# Reading an antibody interface with a UPF0235 protein

A loop threonine is the most distinctive residue of this site, because both chains of the starting antibody converged on it. It belongs to the target, UPF0235 protein UW94_C0013G0018 from the Parcubacteria group. All structures and binding effects described here were predicted by computer, and none was measured at the bench.

Target sequence: MKIIVHVKPRSSQAKVEQISDEEYKVWVRAVPEKGRANEEMQQLLADYFQIKRSAVRLVIGKTAREKLVEIIGK

Starting antibody Fv: VH: EVQLVQSGAEVKKPGESLKISCKGSGYTFTSYVLAWVRQMPGKGLEWMGMIYPADSWTRYSPSFQGQVTISADKSITTAYLQWSSLKASDTAMYYCARYGDEKVDTIAYWGQGTLVTVSS VL: DIVMTQTPLSSPVTLGQPASISCRSSQSLLYDGIDNMLSWLQQRPGQPPRLLIYKASNRFSGVPDRFSGSGAGTDFTLKISRVEAEDVGVYYCMQSIVFPHTFGGGTKVEIK

That threonine is target T63. Binder residues are always marked heavy or light, and are numbered sequentially along each chain. Each candidate was made from, and compared with, the best design so far, which I call the reference.

## Candidate 1: heavy D55→Q + light F99→N

In terms of predicted binding, heavy D55→Q + light F99→N made the binder far inferior to the reference. Heavy D55 in CDR-H2 had formed a salt bridge with target K2. Light F99 in CDR-L3 had rested against target I4 and E66, with a backbone hydrogen bond to the latter.

The candidate could not be placed reliably, so its contacts were unknown. Losing either the charge or the aromatic ring could have been responsible, and neither replacement was kept.

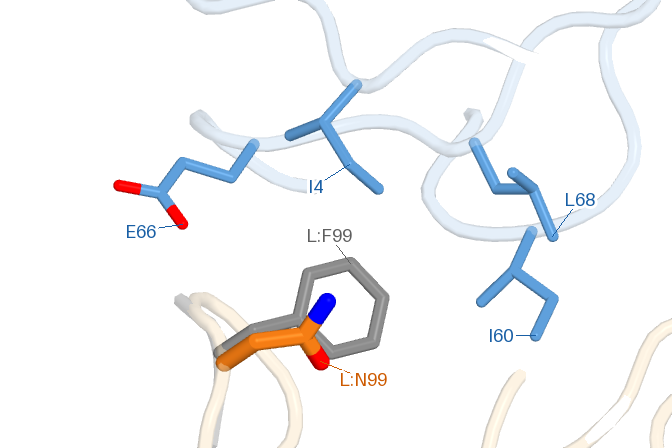
Light F99→N laid onto the earlier design's pose, with the old side chain gray, the new one orange, and target I4, I60, E66 and L68 blue. Each close-up shows one of several predicted models, with close polar atoms joined by dashes; the text goes by what most predictions agree on, which may be fewer bonds.

## Candidate 2: heavy V33→Y + light Y31→T

Here's my read on heavy V33→Y + light Y31→T: a large predicted loss in affinity. Heavy V33 in CDR-H1 had touched target I60. Light Y31 in CDR-L1 had lain against target T63 and A64 while hydrogen-bonding to target N38 and K67.

No dependable binding geometry emerged. Tyrosine may have crowded the valine's space, or threonine may have been too short to stand in for the light-chain ring.

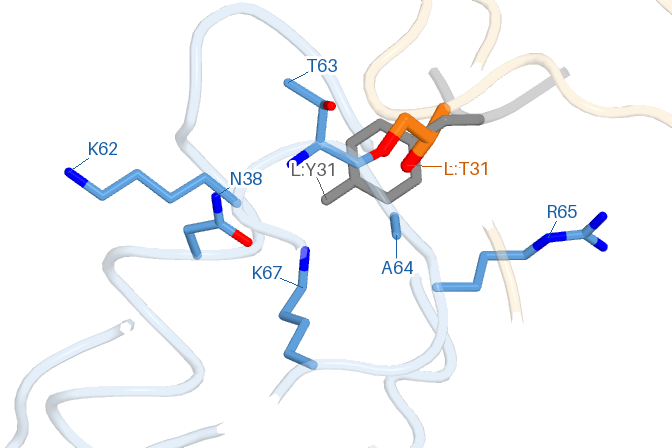
Light Y31→T beside target N38, T63, A64 and K67.

## Candidate 3: light D32→S

Next to the reference, the light D32→S variant was predicted to bind about equally well. Both residues at this CDR-L1 position touched target P32, suggesting that the negative charge added little. Nearby, light K55 gained a hydrogen bond to target T63, while light Y31 lost its bond to target N38. The starting design remained the reference.

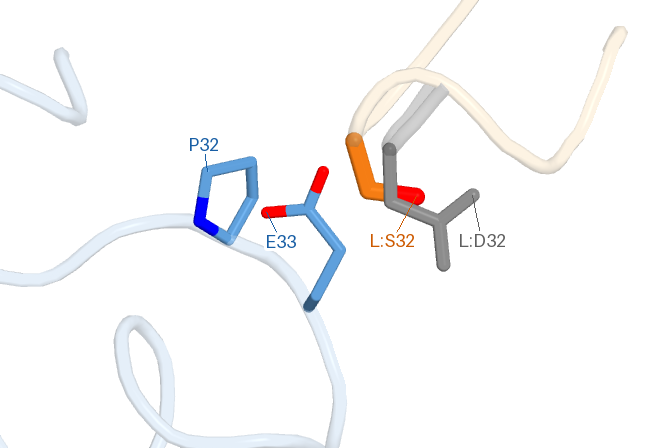
Light D32→S near target P32 and E33.

## Candidate 4: light F99→Y

The computed outcome of light F99→Y was a large loss of binding. The phenylalanine had sat against target I4 and E66, and merely adding a hydroxyl left no trustworthy model of the complex. I infer that this largely nonpolar spot had little tolerance for a polar group, which would also fit the asparagine in candidate 1.

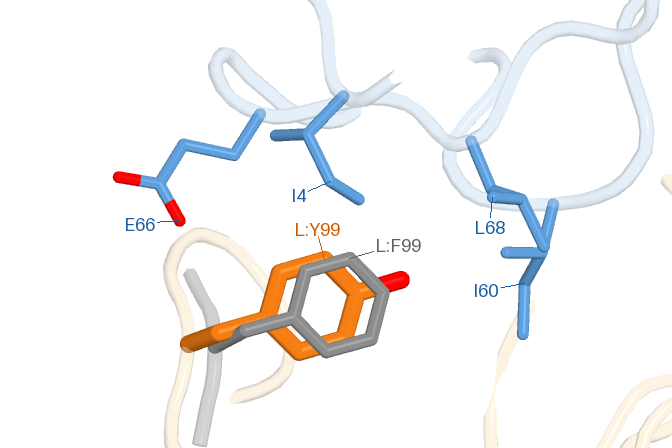
Light F99→Y among target I4, I60, E66 and L68.

## Candidate 5: light D35→F

In the model, light D35→F appeared to leave the antibody better at binding. This CDR-L1 position touched target T63 before and after, but a phenyl ring plausibly suited the threonine's methyl group better than a carboxylate did.

Elsewhere, heavy M50 reached target I60, light Y31 reached target R65, and light D32 hydrogen-bonded to the backbone of target E33, although light I97 lost contact with target A64. The benefit may therefore have been partly indirect. This candidate became the reference.

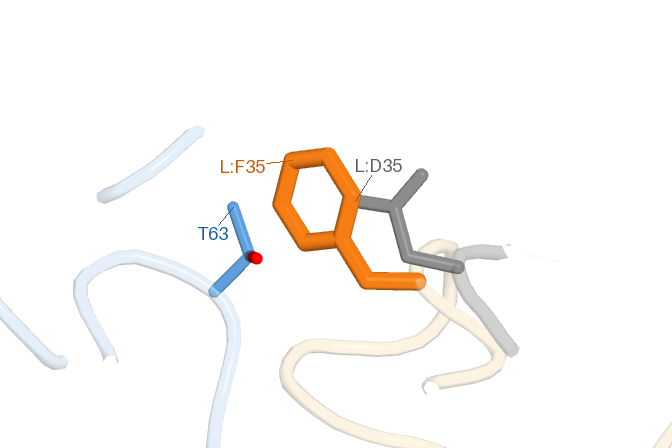
Light D35→F next to target T63.

## Candidate 6: heavy D105→A + light D32→E

For modelled binding, heavy D105→A + light D32→E left the binder far below the reference. Heavy D105 in CDR-H3 had hydrogen-bonded to the backbone of target G61, K62 and T63, and to the threonine's side chain. Light D32 had contacted target P32 and E33.

No reliable pose was found. Alanine cannot gather a loop's backbone amides as a carboxylate can, so I suspect the heavy-chain replacement, though it was never tested alone.

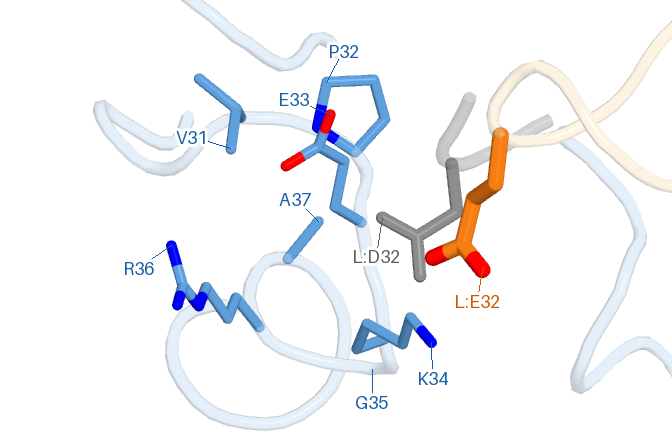
Light D32→E beside the target stretch from V31 to A37.

## Candidate 7: heavy V33→Y + heavy D55→E

My read on heavy V33→Y + heavy D55→E is a steep drop in predicted affinity. The original residues had met target I60 and K2 respectively, and the new complex was too uncertain to inspect. Glutamate kept the charge but added length, while tyrosine added considerable bulk. Both positions had now been changed in poorly performing pairs, hinting at a tight fit without showing which mattered.

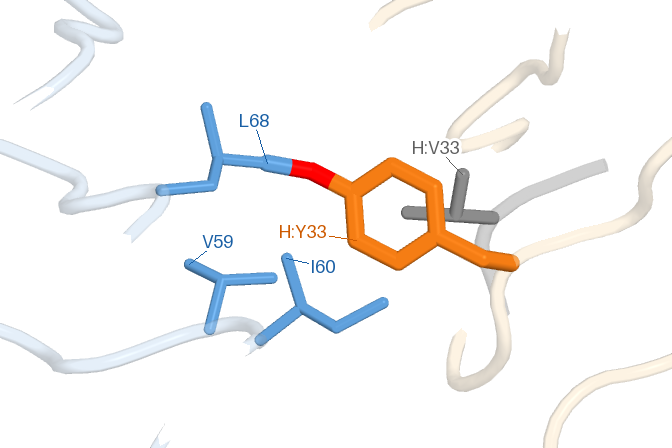
Heavy V33→Y near target V59, I60 and L68.

## Candidate 8: heavy E102→D + light M37→Q

Compared with the reference, the heavy E102→D + light M37→Q variant was predicted to bind better. In CDR-L1, light Q37 kept methionine's contacts with target T63 and A64 and added a hydrogen bond to that threonine. In CDR-H3, the shorter heavy D102 still touched target K62 but lacked the salt bridge in this model. Light D32 also picked up the backbone of target K34.

An amide partnering the threonine is an appealing explanation, but the pair could not be separated. Both replacements were carried forward.

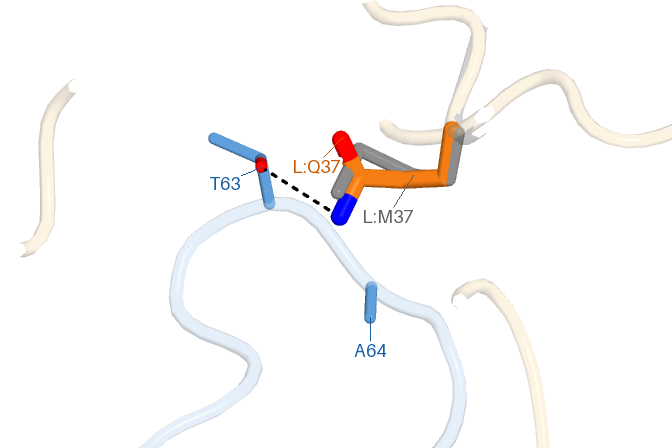
Light M37→Q beside target T63 and A64.

## Candidate 9: heavy A54→P + light I97→D

The predicted result of heavy A54→P + light I97→D was a gain in binding. In CDR-L3, light D97 retained isoleucine's backbone pairing with target R65 and E66. It gave up contact with target A64 but added a salt bridge to target R65 and a hydrogen bond to its backbone. The backbones of light S28 and L30 also engaged that arginine, while light Q27 let go.

Heavy position 54 in CDR-H2 had no persistent target contact either way, though proline might have stiffened the loop. This pair joined the reference.

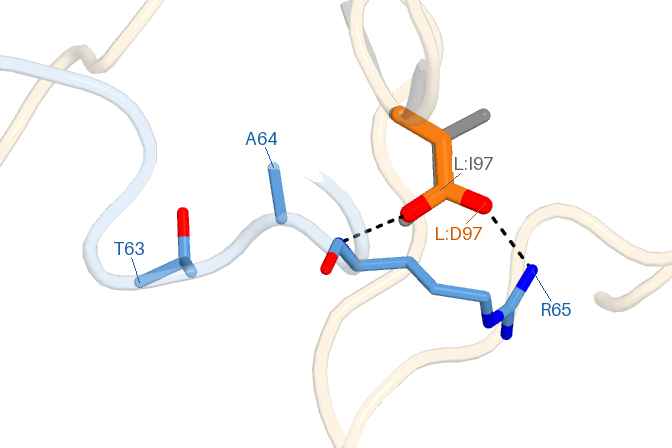
Light I97→D with target T63, A64 and R65.

## Candidate 10: heavy W57→L + heavy Y99→F

In computed binding, heavy W57→L + heavy Y99→F made the antibody greatly inferior to the reference. Heavy W57 in CDR-H2 had spanned target K2, I4, E22 and L68, hydrogen-bonding to the glutamate. Leucine reached only target K2 and L68. In CDR-H3, heavy F99 preserved tyrosine's contact with target I60. The contacts thus pointed toward the missing indole, without ruling out a role for the tyrosine hydroxyl.

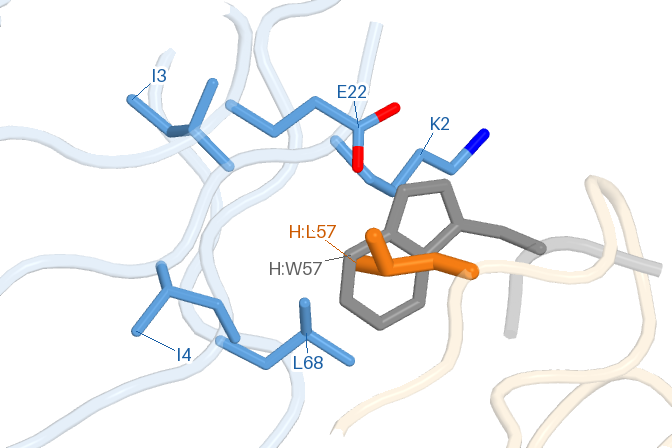
Heavy W57→L among target K2, I4, E22 and L68.

## Candidate 11: light D97→Q

Here's how I read light D97→Q: probably no real difference in predicted affinity. Glutamine lost the salt bridge and backbone pairing with target R65, but still touched it and hydrogen-bonded to its backbone. Light Q27 returned to the arginine as light S28 and L30 withdrew. A neutral polar side chain apparently sufficed, which argues against crediting candidate 9 to the salt bridge. The reference kept its aspartate.

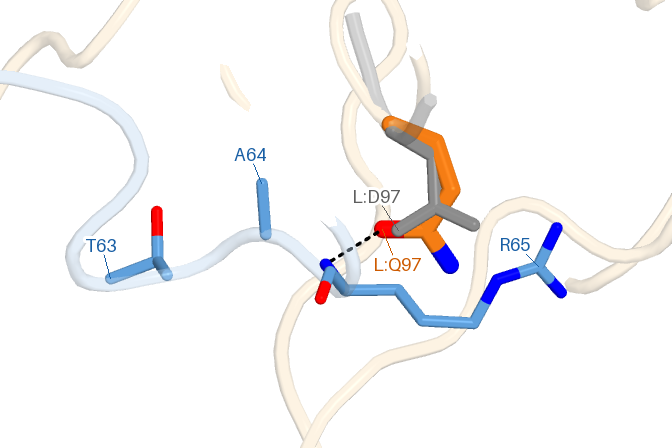
Light D97→Q near target T63, A64 and R65.

## Candidate 12: light V98→L

Set beside the reference, the light V98→L variant bound about as well in the model. This CDR-L3 position kept its contact with target E66 and extended to target R65. Meanwhile, the arginine lost hydrogen bonds with the backbones of light L30 and D97 and gained one with light Q27. These shifts may have cancelled out, and valine stayed.

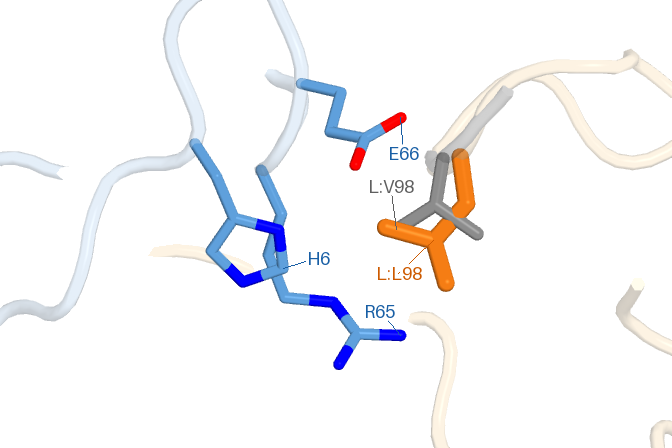
Light V98→L beside target H6, R65 and E66.

## Candidate 13: heavy Y99→W + light S96→A

The modelled outcome of heavy Y99→W + light S96→A was no real change in binding. Tryptophan leaned on target I60 just as tyrosine had, and light position 96 in CDR-L3 only grazed target A64 with either residue. The larger ring seemed to be accommodated without evident benefit, and neither replacement was adopted.

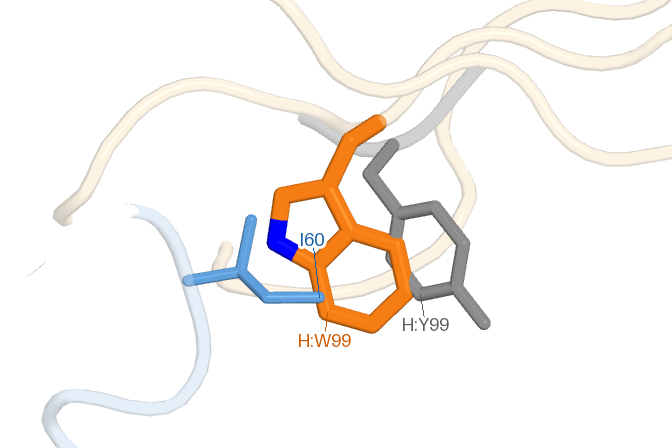
Heavy Y99→W next to target I60.

## Candidate 14: light G33→T + light D97→V

In this prediction, light G33→T + light D97→V appeared to leave the antibody worse at binding. Light T33 in CDR-L1 settled against target P32, which glycine had only brushed. Light V97 kept the backbone pairing with target R65 and E66 and touched target A64, but lost aspartate's polar side-chain bonds to the arginine. That fit a preference for polarity at light 97, although replacing a flexible glycine could also have strained CDR-L1.

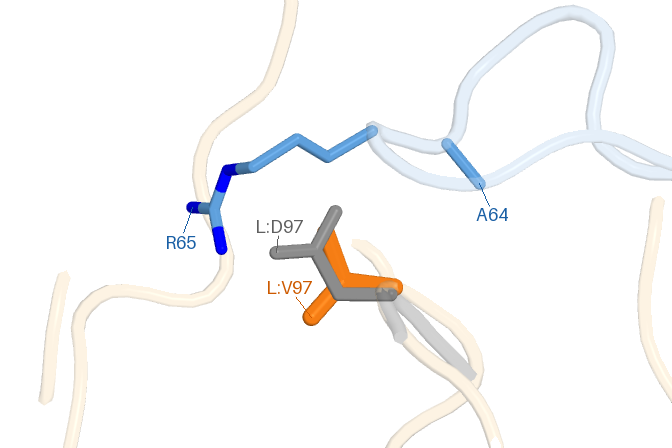
Light D97→V with target A64 and R65.

## Candidate 15: light D97→P + light F99→W

As for expected binding, light D97→P + light F99→W made the binder inferior to the reference. Proline retained only the backbone pairing with target R65 and E66. Tryptophan kept phenylalanine's contacts and spread to target K67 and L68, but heavy M50 lost touch with target I60, and light Q37 no longer nestled against target T63. The larger ring may have displaced its neighbours, or simply failed to make up for the missing aspartate.

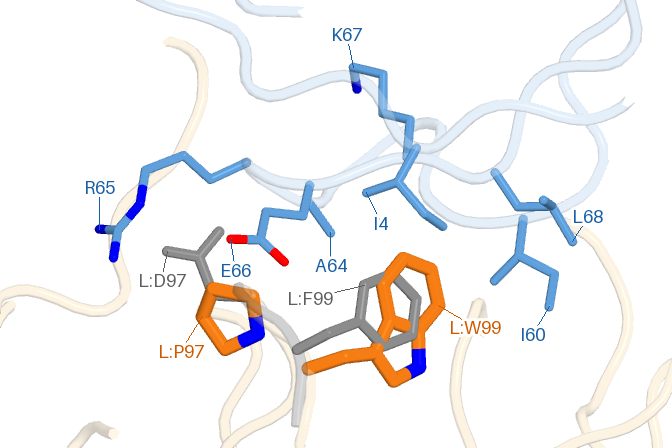
Light D97→P + light F99→W among target I4, I60, R65, E66, K67 and L68.

## Candidate 16: light Y31→F + light F35→D

My take on light Y31→F + light F35→D is essentially unchanged predicted affinity. Light F31 stayed against target V7, P9, A64 and R65, but lost the hydrogen bonds to target N38 and K67 and the packing with target T63 and K67. Light D35 still touched target T63.

This pair undid candidate 5's helpful replacement and removed a hydroxyl at no apparent cost, which the contacts did not explain. The reference was retained.

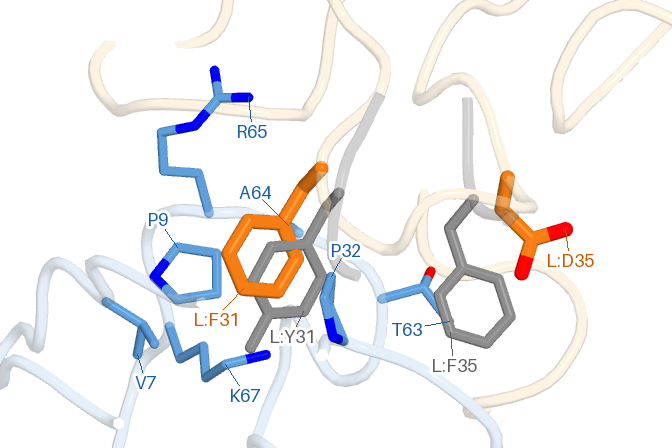
Light Y31→F + light F35→D near target V7, P9, T63, A64, R65 and K67.

## The resulting design

Candidate 9 was the best overall, with far better predicted binding than the start and a confidently modelled interface. It carried heavy A54→P + heavy E102→D + light D35→F + light M37→Q + light I97→D. In its model, heavy D102 did form a salt bridge with target K62.

Final sequence: VH: EVQLVQSGAEVKKPGESLKISCKGSGYTFTSYVLAWVRQMPGKGLEWMGMIYPPDSWTRYSPSFQGQVTISADKSITTAYLQWSSLKASDTAMYYCARYGDDKVDTIAYWGQGTLVTVSS VL: DIVMTQTPLSSPVTLGQPASISCRSSQSLLYDGIFNQLSWLQQRPGQPPRLLIYKASNRFSGVPDRFSGSGAGTDFTLKISRVEAEDVGVYYCMQSDVFPHTFGGGTKVEIK

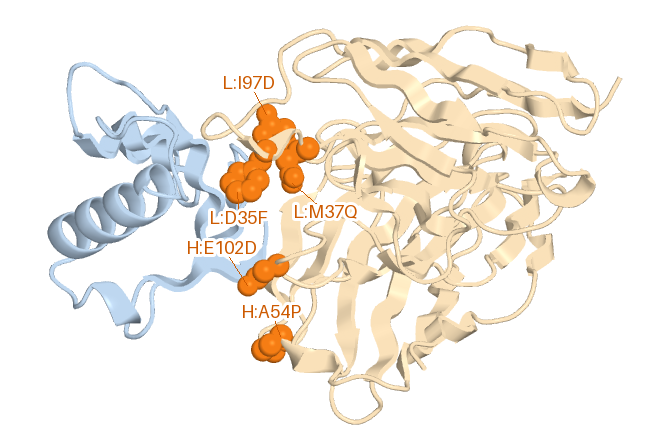
The whole final complex, with the target pale blue, the binder pale orange, and side chains that differ from the start as orange spheres.

## What this target wants from a binder

Along the loop from target G61 to R65, the predictions favored polar partners: acids at heavy 105 and 102, glutamine at light 37, and aspartate or glutamine at light 97. Most of that evidence came from paired replacements. Phenylalanine at light 35 helped when introduced alone, though its advantage may depend on its neighbours. At light 31, an aromatic ring appeared to matter more than the hydroxyl.

On the strand surface around target I4, I60 and L68, the predictions favored phenylalanine at light 99 and tryptophan at heavy 57, with tyrosine or tryptophan at heavy 99. The favored designs also kept a compact valine at heavy 33 and an aspartate at heavy 55 facing target K2.

The clearest thing to avoid was a polar group at light 99. More tentatively, the predictions disfavored bulk at heavy 33, smaller side chains at heavy 57 or light 31, nonpolar residues at light 97, and removal of the heavy D105 carboxylate that held the loop around target T63.